Shaping a minibinder for a bacterial CHRD domain-containing protein

The surface to be covered on this bacterial CHRD domain-containing protein is the exposed edge of a beta strand, together with a largely nonpolar patch beside it formed by neighboring strands, loops and a helix. The binder is a 75-residue minibinder.

Target sequence: MNPGQGIICYDVSAMSIGEVTGVHIHEAPAGVNGPVVVGLTFGSGCVTVDRDLAKDILKNPSDYYINVHTAEFPAGAIRGQLNK

Starting binder sequence: MDYKIFKHTLENGSIYYSGRFTKPDGSAMYFYDFAVTKKGILIEINLMIFLDEEDREEARKEMEEAKRKFLEELQ

Folding the sequences together gives this model.
Amino acid sequence: MNPGQGIICYDVSAMSIGEVTGVHIHEAPAGVNGPVVVGLTFGSGCVTVDRDLAKDILKNPSDYYINVHTAEFPAGAIRGQLNK
Amino acid sequence: MDYKIFKHTLENGSIYYSGRFTKPDGSAMYFYDFAVTKKGILIEINLMIFLDEEDREEARKEMEEAKRKFLEELQ
């Protein structure tokens, strides 16, 4: 493994949510929309990310949120802030 | 592992539960969120962030134990 990497593993499931078009981690505080910083997929998996990004999420999780996008709600059907 | 569990009741009567589980040294964190409708669980999100691949197996075991404790506390 590259020593400059962090790891994010996930399992995202939903019932009756419609067609999922994307699952992402975004950077913004609560109530604000921000850019995608990590691309995930619907379902389960792991991705590697820049180690500095992983450290920042671990130190300041309230500045990040996970978002599930659907065809009906392309800006996001579900939003969960990554609080400590 | 430090544990925090949050509950938010939405305007439509659905309940959103959040579990936050952090290692004291800051090397890993787990996020377990799900929304519960009046008719059942609708959305479930498990997310685990860690810095070393060597920690993957320990992190998985700790996450499963934390999830089990979280579900027991909802009783």

The binder's fourth strand and the loop after it pair with the target's edge, making backbone hydrogen bonds to target I7, C9, D11, S13 and M15. Binder I43, I45, L47 and I49 rest against the nonpolar patch.

All structures here are predicted, and the effect of each replacement is inferred from a computed assessment of the interface, not measured. Each round is built on and compared with the reference, the best design so far, beginning with the starting sequence. Replacements always refer to the binder.

What does I43L/I49M/D52A/R56Y do? The set is predicted to be harmless but no improvement, so the reference stays. On the fourth strand, L43 keeps target I78 and loses target A14, while M49 adds target A54. Binder loop residue 52 trades a salt bridge with target R51 for a backbone bond with target Q5, and helix residue 56 shifts from target C46 to C9. These gains and losses may cancel.

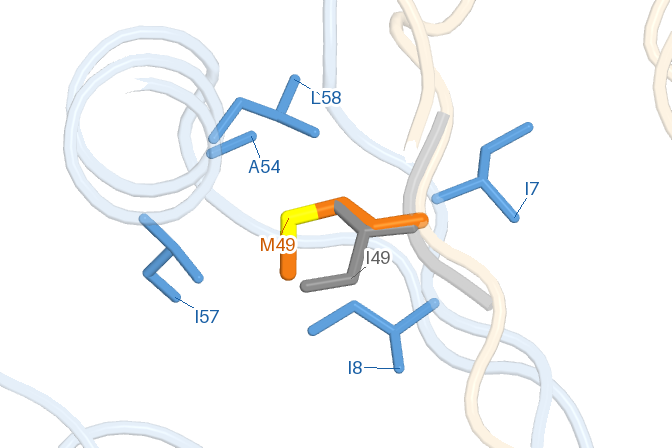
I49M is shown with the old side chain in gray, the new one in orange and target I7, I8, A54, I57 and L58 in blue. These views use one predicted model apiece and draw its polar contacts as dashes; the text counts only contacts that most of the models share.

How does F50D fare, in the loop after the fourth strand? It is predicted to be harmless, with no gain, and is not kept. Phenylalanine lies against target I7 and C9, whereas aspartate gives up that packing, touches target G4 and hydrogen-bonds to the backbone of target G6 and I7. A carboxylate suits exposed backbone NH groups, which may compensate for the missing ring.

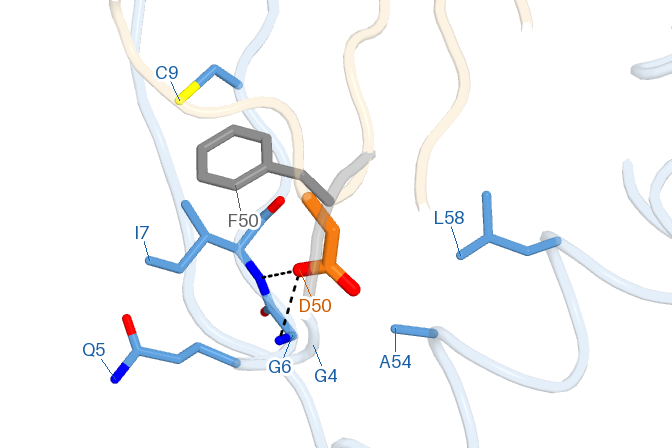
F50D is shown with target G4, Q5, G6, I7 and C9.

What about F50W at the same position? The prediction is again neutral, and the reference is unchanged. Tryptophan reproduces phenylalanine's backbone bond to target I7 and its packing against target I7 and C9. The larger ring seems to fit without finding anything new.

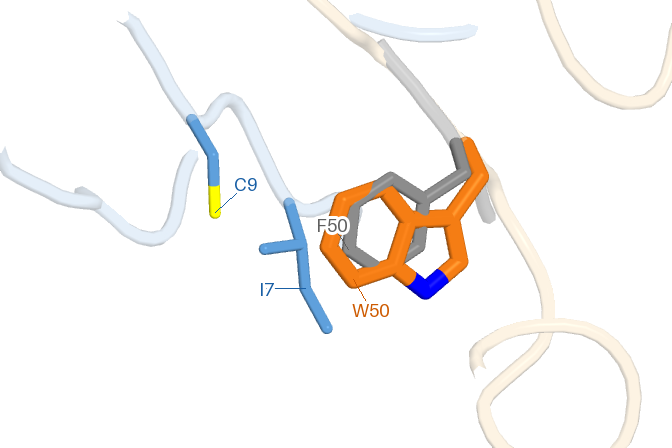
F50W appears beside target I7 and C9.

What follows from S27A/I43M/I49P/R56H? This combination is predicted to be very harmful and is dropped. Binder loop residue 27 loses only a faint touch on target L58, M43 retains target A14 and I78, and H56 adds target C9. Binder P49, however, loses target I8. Proline lacks a backbone NH and suits strands poorly, making it the likeliest cause, though it is not tested alone.

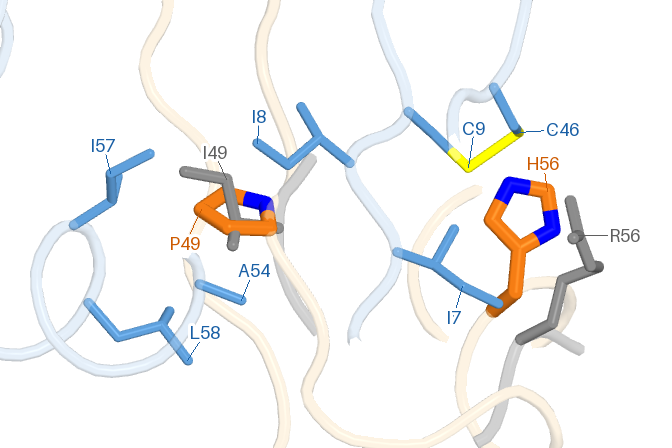
I49P and R56H are shown with target I8, C9, C46, I57 and L58.

Does Y16Q, on the second strand, make a difference? It is predicted to have essentially no effect, and the reference stands. Tyrosine only grazes target R79 and G80, and glutamine makes no lasting contact, so there is probably little to lose.

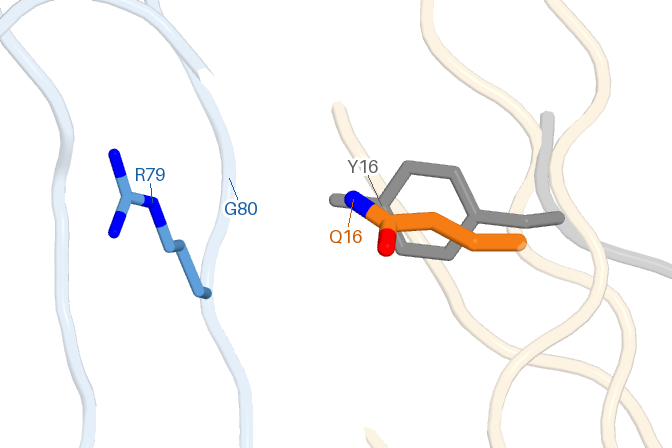
Y16Q is shown near target R79 and G80.

How does the design respond to A28P/F50Y/E53V? The predicted effect is severely harmful, and the set is discarded. Binder Y50 preserves phenylalanine's contacts, but helix residue 53 now only brushes target I7. Loop residue P28 loses a faint touch on target L58, and neighboring binder M29 comes off target P61. Proline may distort the loop, or valine may unsettle the helix, but their effects cannot be separated.

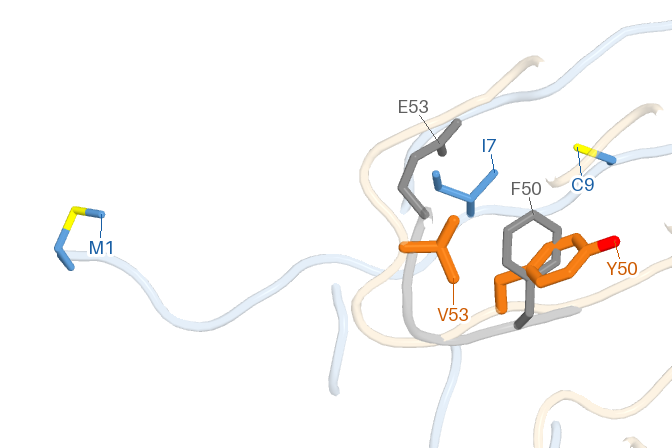
F50Y and E53V appear with target M1, I7 and C9.

What happens with L42W/M48F/F50D? Together these are predicted to be helpful, and the design becomes the reference. Both fourth-strand replacements keep their backbone bonds while covering more surface: W42 now lies against target M15, and F48 reaches target Y10 as well as C9. Binder D50 hydrogen-bonds to the backbone of target Q5, G6 and I7. Since F50D alone is neutral, the gain plausibly involves one or both new rings, perhaps in concert with the aspartate.

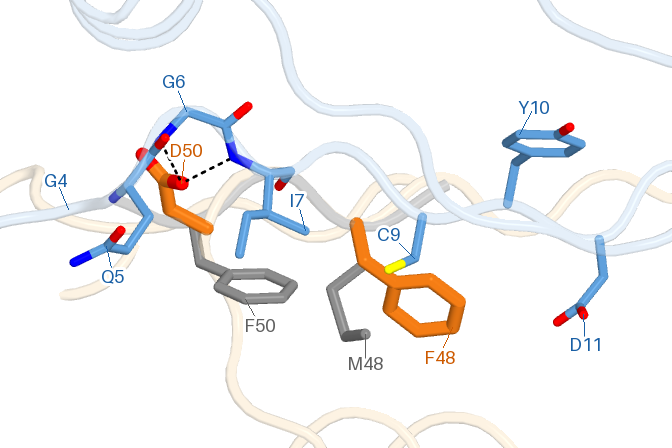
F50D and M48F are shown with target G4, Q5, G6, I7, C9, Y10 and D11.

What comes of I41E, early in the fourth strand? This replacement is predicted to be helpful and joins the reference. Both side chains touch target S16. Elsewhere, binder F31 and L47 gain contact with target I66, while binder R20 loses a hydrogen bond to target N83. Glutamate may suit the polar loop around the serine better than isoleucine does, but the local contacts do not explain the gain.

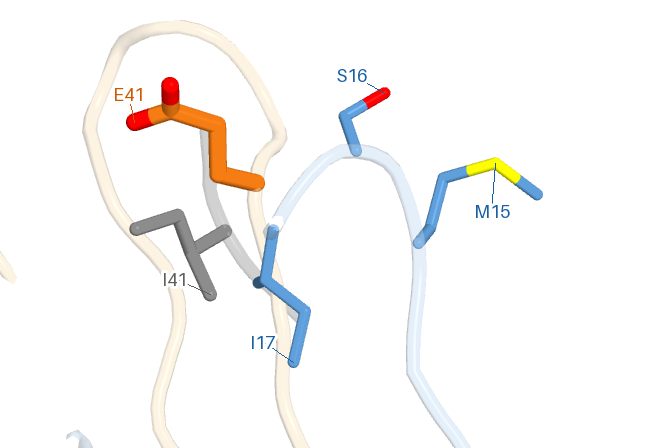
I41E is shown beside target M15, S16 and I17.

Where does A28G/D33F/N46H lead? It is predicted to be harmful, so the reference holds. Binder residue 28 still only grazes target L58. On the third strand, D33 hardly meets the target, whereas F33 presses against target I66, G80, Q81 and L82, and binder F31 loses target I66 and G80. Binder H46 keeps the backbone pairing with target D11 but lacks asparagine's additional hydrogen bond. Either that loss or competition between the two phenylalanines could be responsible.

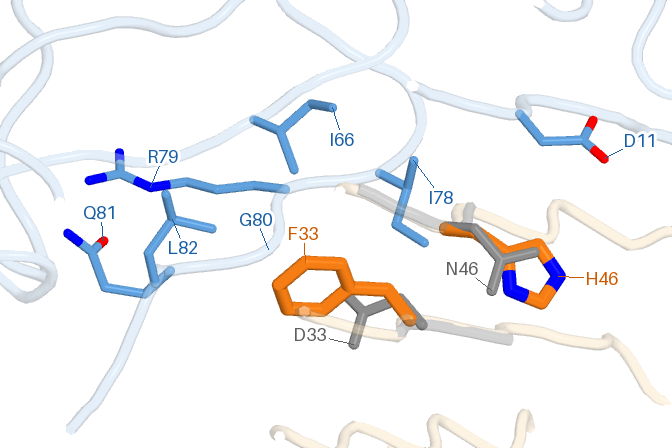
N46H and D33F are shown with target D11, I66, G80, Q81 and L82.

What is the effect of I15H/A35R/N46H/E57R? The group is predicted to be helpful, and all of it passes into the reference. On the third strand, A35 scarcely reaches target I78, while the longer R35 lies against it and hydrogen-bonds to the backbone of target R79. Binder I43 also gains target A14 and V68 while losing target I17. Binder positions 15 and 57 have no stable contact before or after, and H46 again gives up a hydrogen bond to target D11. R35 is the most plausible contributor, though it is not isolated.

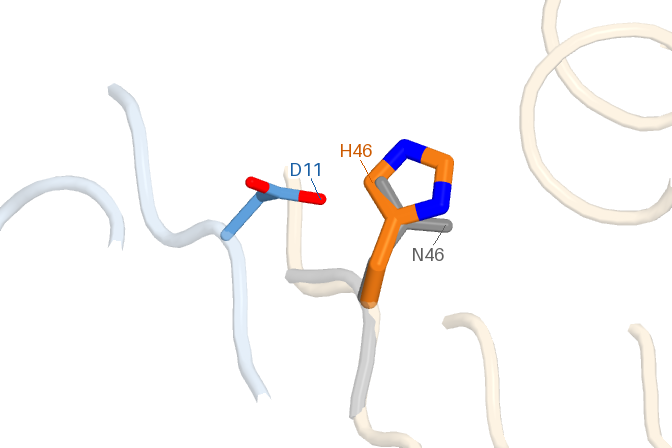
N46H appears next to target D11.

How does E41D/I45V/F48Y/R56Q compare? The prediction is a harmful change, which is not carried forward. Binder D41 and Y48 keep their predecessors' partners, but the shorter V45 loses target I66 and Q56 nearly leaves target C9. Binder R35 also loses its bond to target R79, and binder I49 loses target I57. Thinner packing is a reasonable explanation, although no single replacement can be blamed.

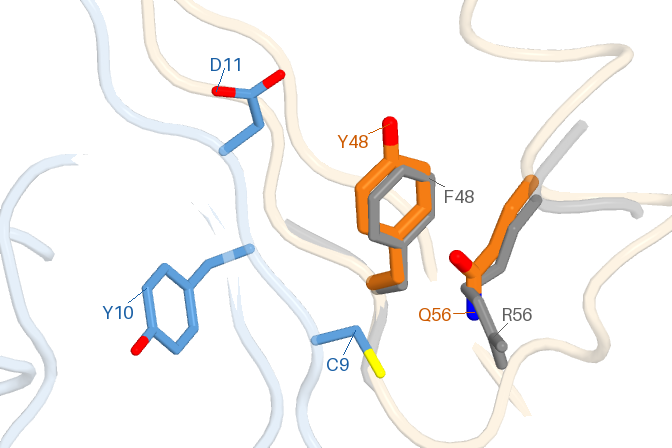
F48Y and R56Q are shown with target C9, Y10 and D11.

What does D33F do by itself? It is predicted to be very harmful and is rejected. Aspartate only skims target G80, while the ring settles against target I78. Binder R35 loses both target I78 and its bond to target R79, and binder F48 loses target Y10. The new contact appears to come at the expense of existing ones.

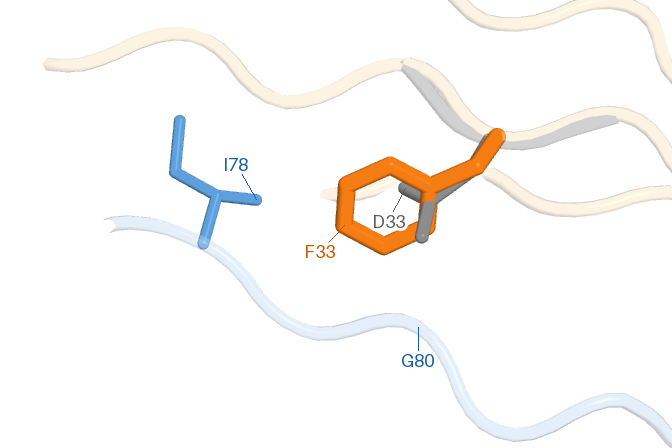
D33F is shown with target I78 and G80.

And what of R20Y/T22I/S27L/D33R? This set is predicted to be harmless without being helpful, leaving the reference in place. Binder R33 contacts target I78 and G80 and bonds to the backbone of target R79 and K84. Binder L27 reaches target P3, while I22 stays marginal. Against this, Y20 on the second strand loses arginine's hydrogen bonds to target N83 and K84, and binder R35 loses its bond to target R79. The new arginine may take over some of the work of the other two.

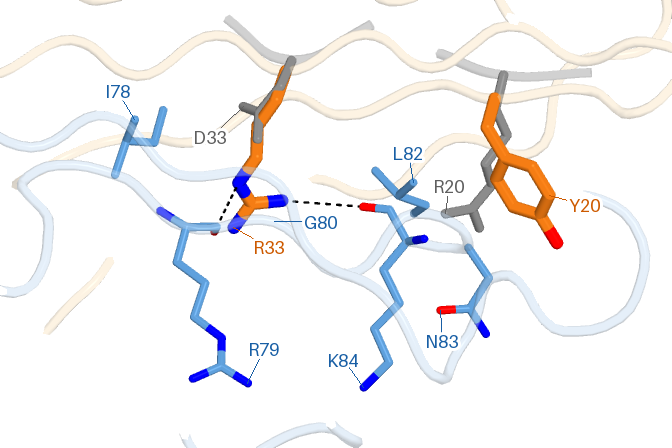
R20Y and D33R appear with target I78, R79, G80, L82, N83 and K84.

How does A28G/D33F/E64R turn out? It is predicted to be strongly harmful and is set aside. Binder G28 remains peripheral, and helix position 64 stays clear of the target. Binder F33 lies against target I66, G80, Q81 and L82, while binder F31 loses target G80, binder R20 stops packing against target N83, and binder R35 loses its hydrogen bond. Once more the ring seems to disturb its neighbors.

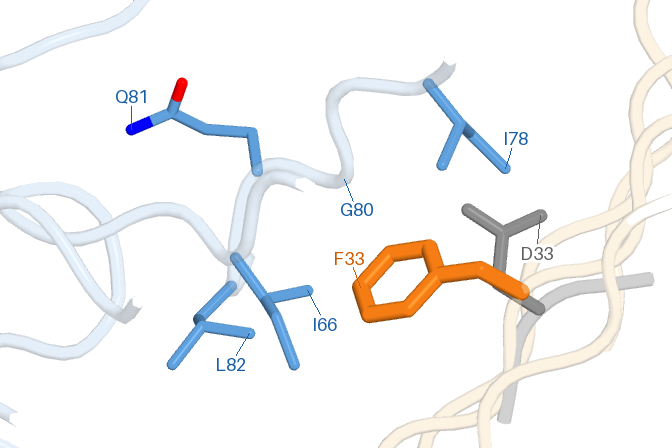
D33F is shown among target I66, I78, G80, Q81 and L82.

What results from Y3F/S14N/D33F? A very harmful effect is predicted, and the reference is retained. Binder positions 3 and 14 make no lasting target contact in either form. Binder F33 again meets target I66, G80, Q81 and L82, while binder F31 loses target G80, R35 its bond to target R79, and F48 target Y10. Every design with F33 fares worse, including one without R35, and the R33 design loses the R35 bond without penalty. The likelier problem is therefore a rigid nonpolar ring crowding this part of the interface, more than any one lost bond.

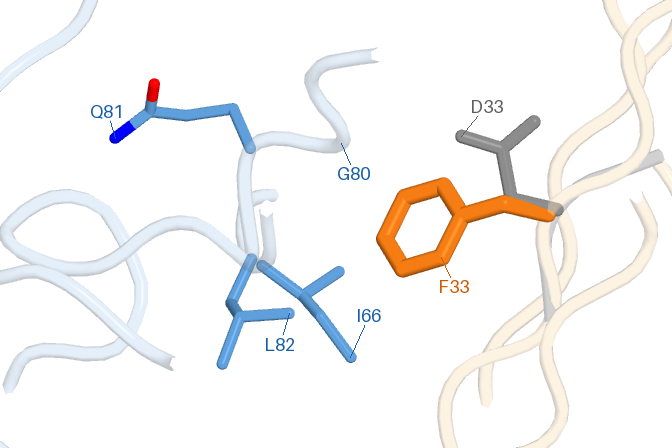
D33F appears with target I66, G80, Q81 and L82.

What does R35K/F48L/I49V bring? These replacements are predicted to be very harmful and are not adopted. Binder K35 still touches target I78 but makes no bond to target R79, L48 loses target Y10, and V49 loses target I57. Binder I43 also leaves target A14 and V68. Each new side chain is broadly similar to the old one but smaller, suggesting that reach matters, though their shares of the damage are unknown.

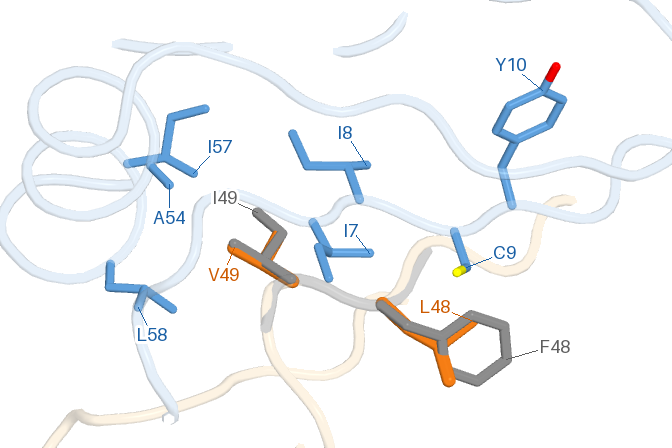
I49V and F48L are shown with target I8, C9, Y10, I57 and L58.

The best design overall is the reference established in the tenth round. It carries I15H/A35R/I41E/L42W/N46H/M48F/F50D/E57R, and its interface is confidently modelled and predicted to be far better than the starting one.

Final binder sequence: MDYKIFKHTLENGSHYYSGRFTKPDGSAMYFYDFRVTKKGEWIEIHLFIDLDEEDRREARKEMEEAKRKFLEELQ

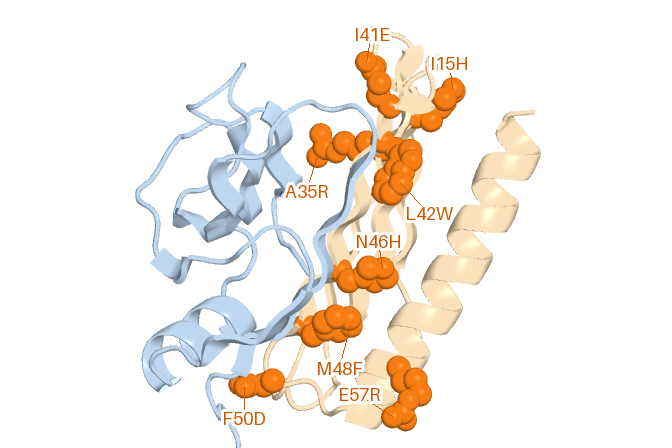
The whole final complex is shown with the target in pale blue, the binder in pale orange and the side chains that differ from the start as orange spheres.

For this target, the predictions favor a binder strand paired along the edge from target I7 to M15, with sizeable nonpolar side chains at binder positions 43, 45, 47 and 49 covering the adjacent patch. The preferred design combines aromatic residues at binder 42 and 48, against target M15 and Y10, with aspartate at 50 facing the target's loop backbone, although phenylalanine or tryptophan at 50 does about as well in the starting design. Glutamate is favored over isoleucine at binder 41, the only gain traced to a single replacement.

Around that strand, the favored design has nonpolar M29 and F31 covering target L58, P61, I66 and L82. Its arginines supply reach and polar bonds: R20 to target N83 and K84, R35 to the backbone of target R79, R56 against target C9, and R60 in a salt bridge with target D11. At binder 33, the predictions accept aspartate, or arginine alongside other changes, and argue most clearly against phenylalanine. With less certainty, because these changes come in groups, they also disfavor proline at binder 28 or 49 and smaller side chains at 35, 45, 48 and 49.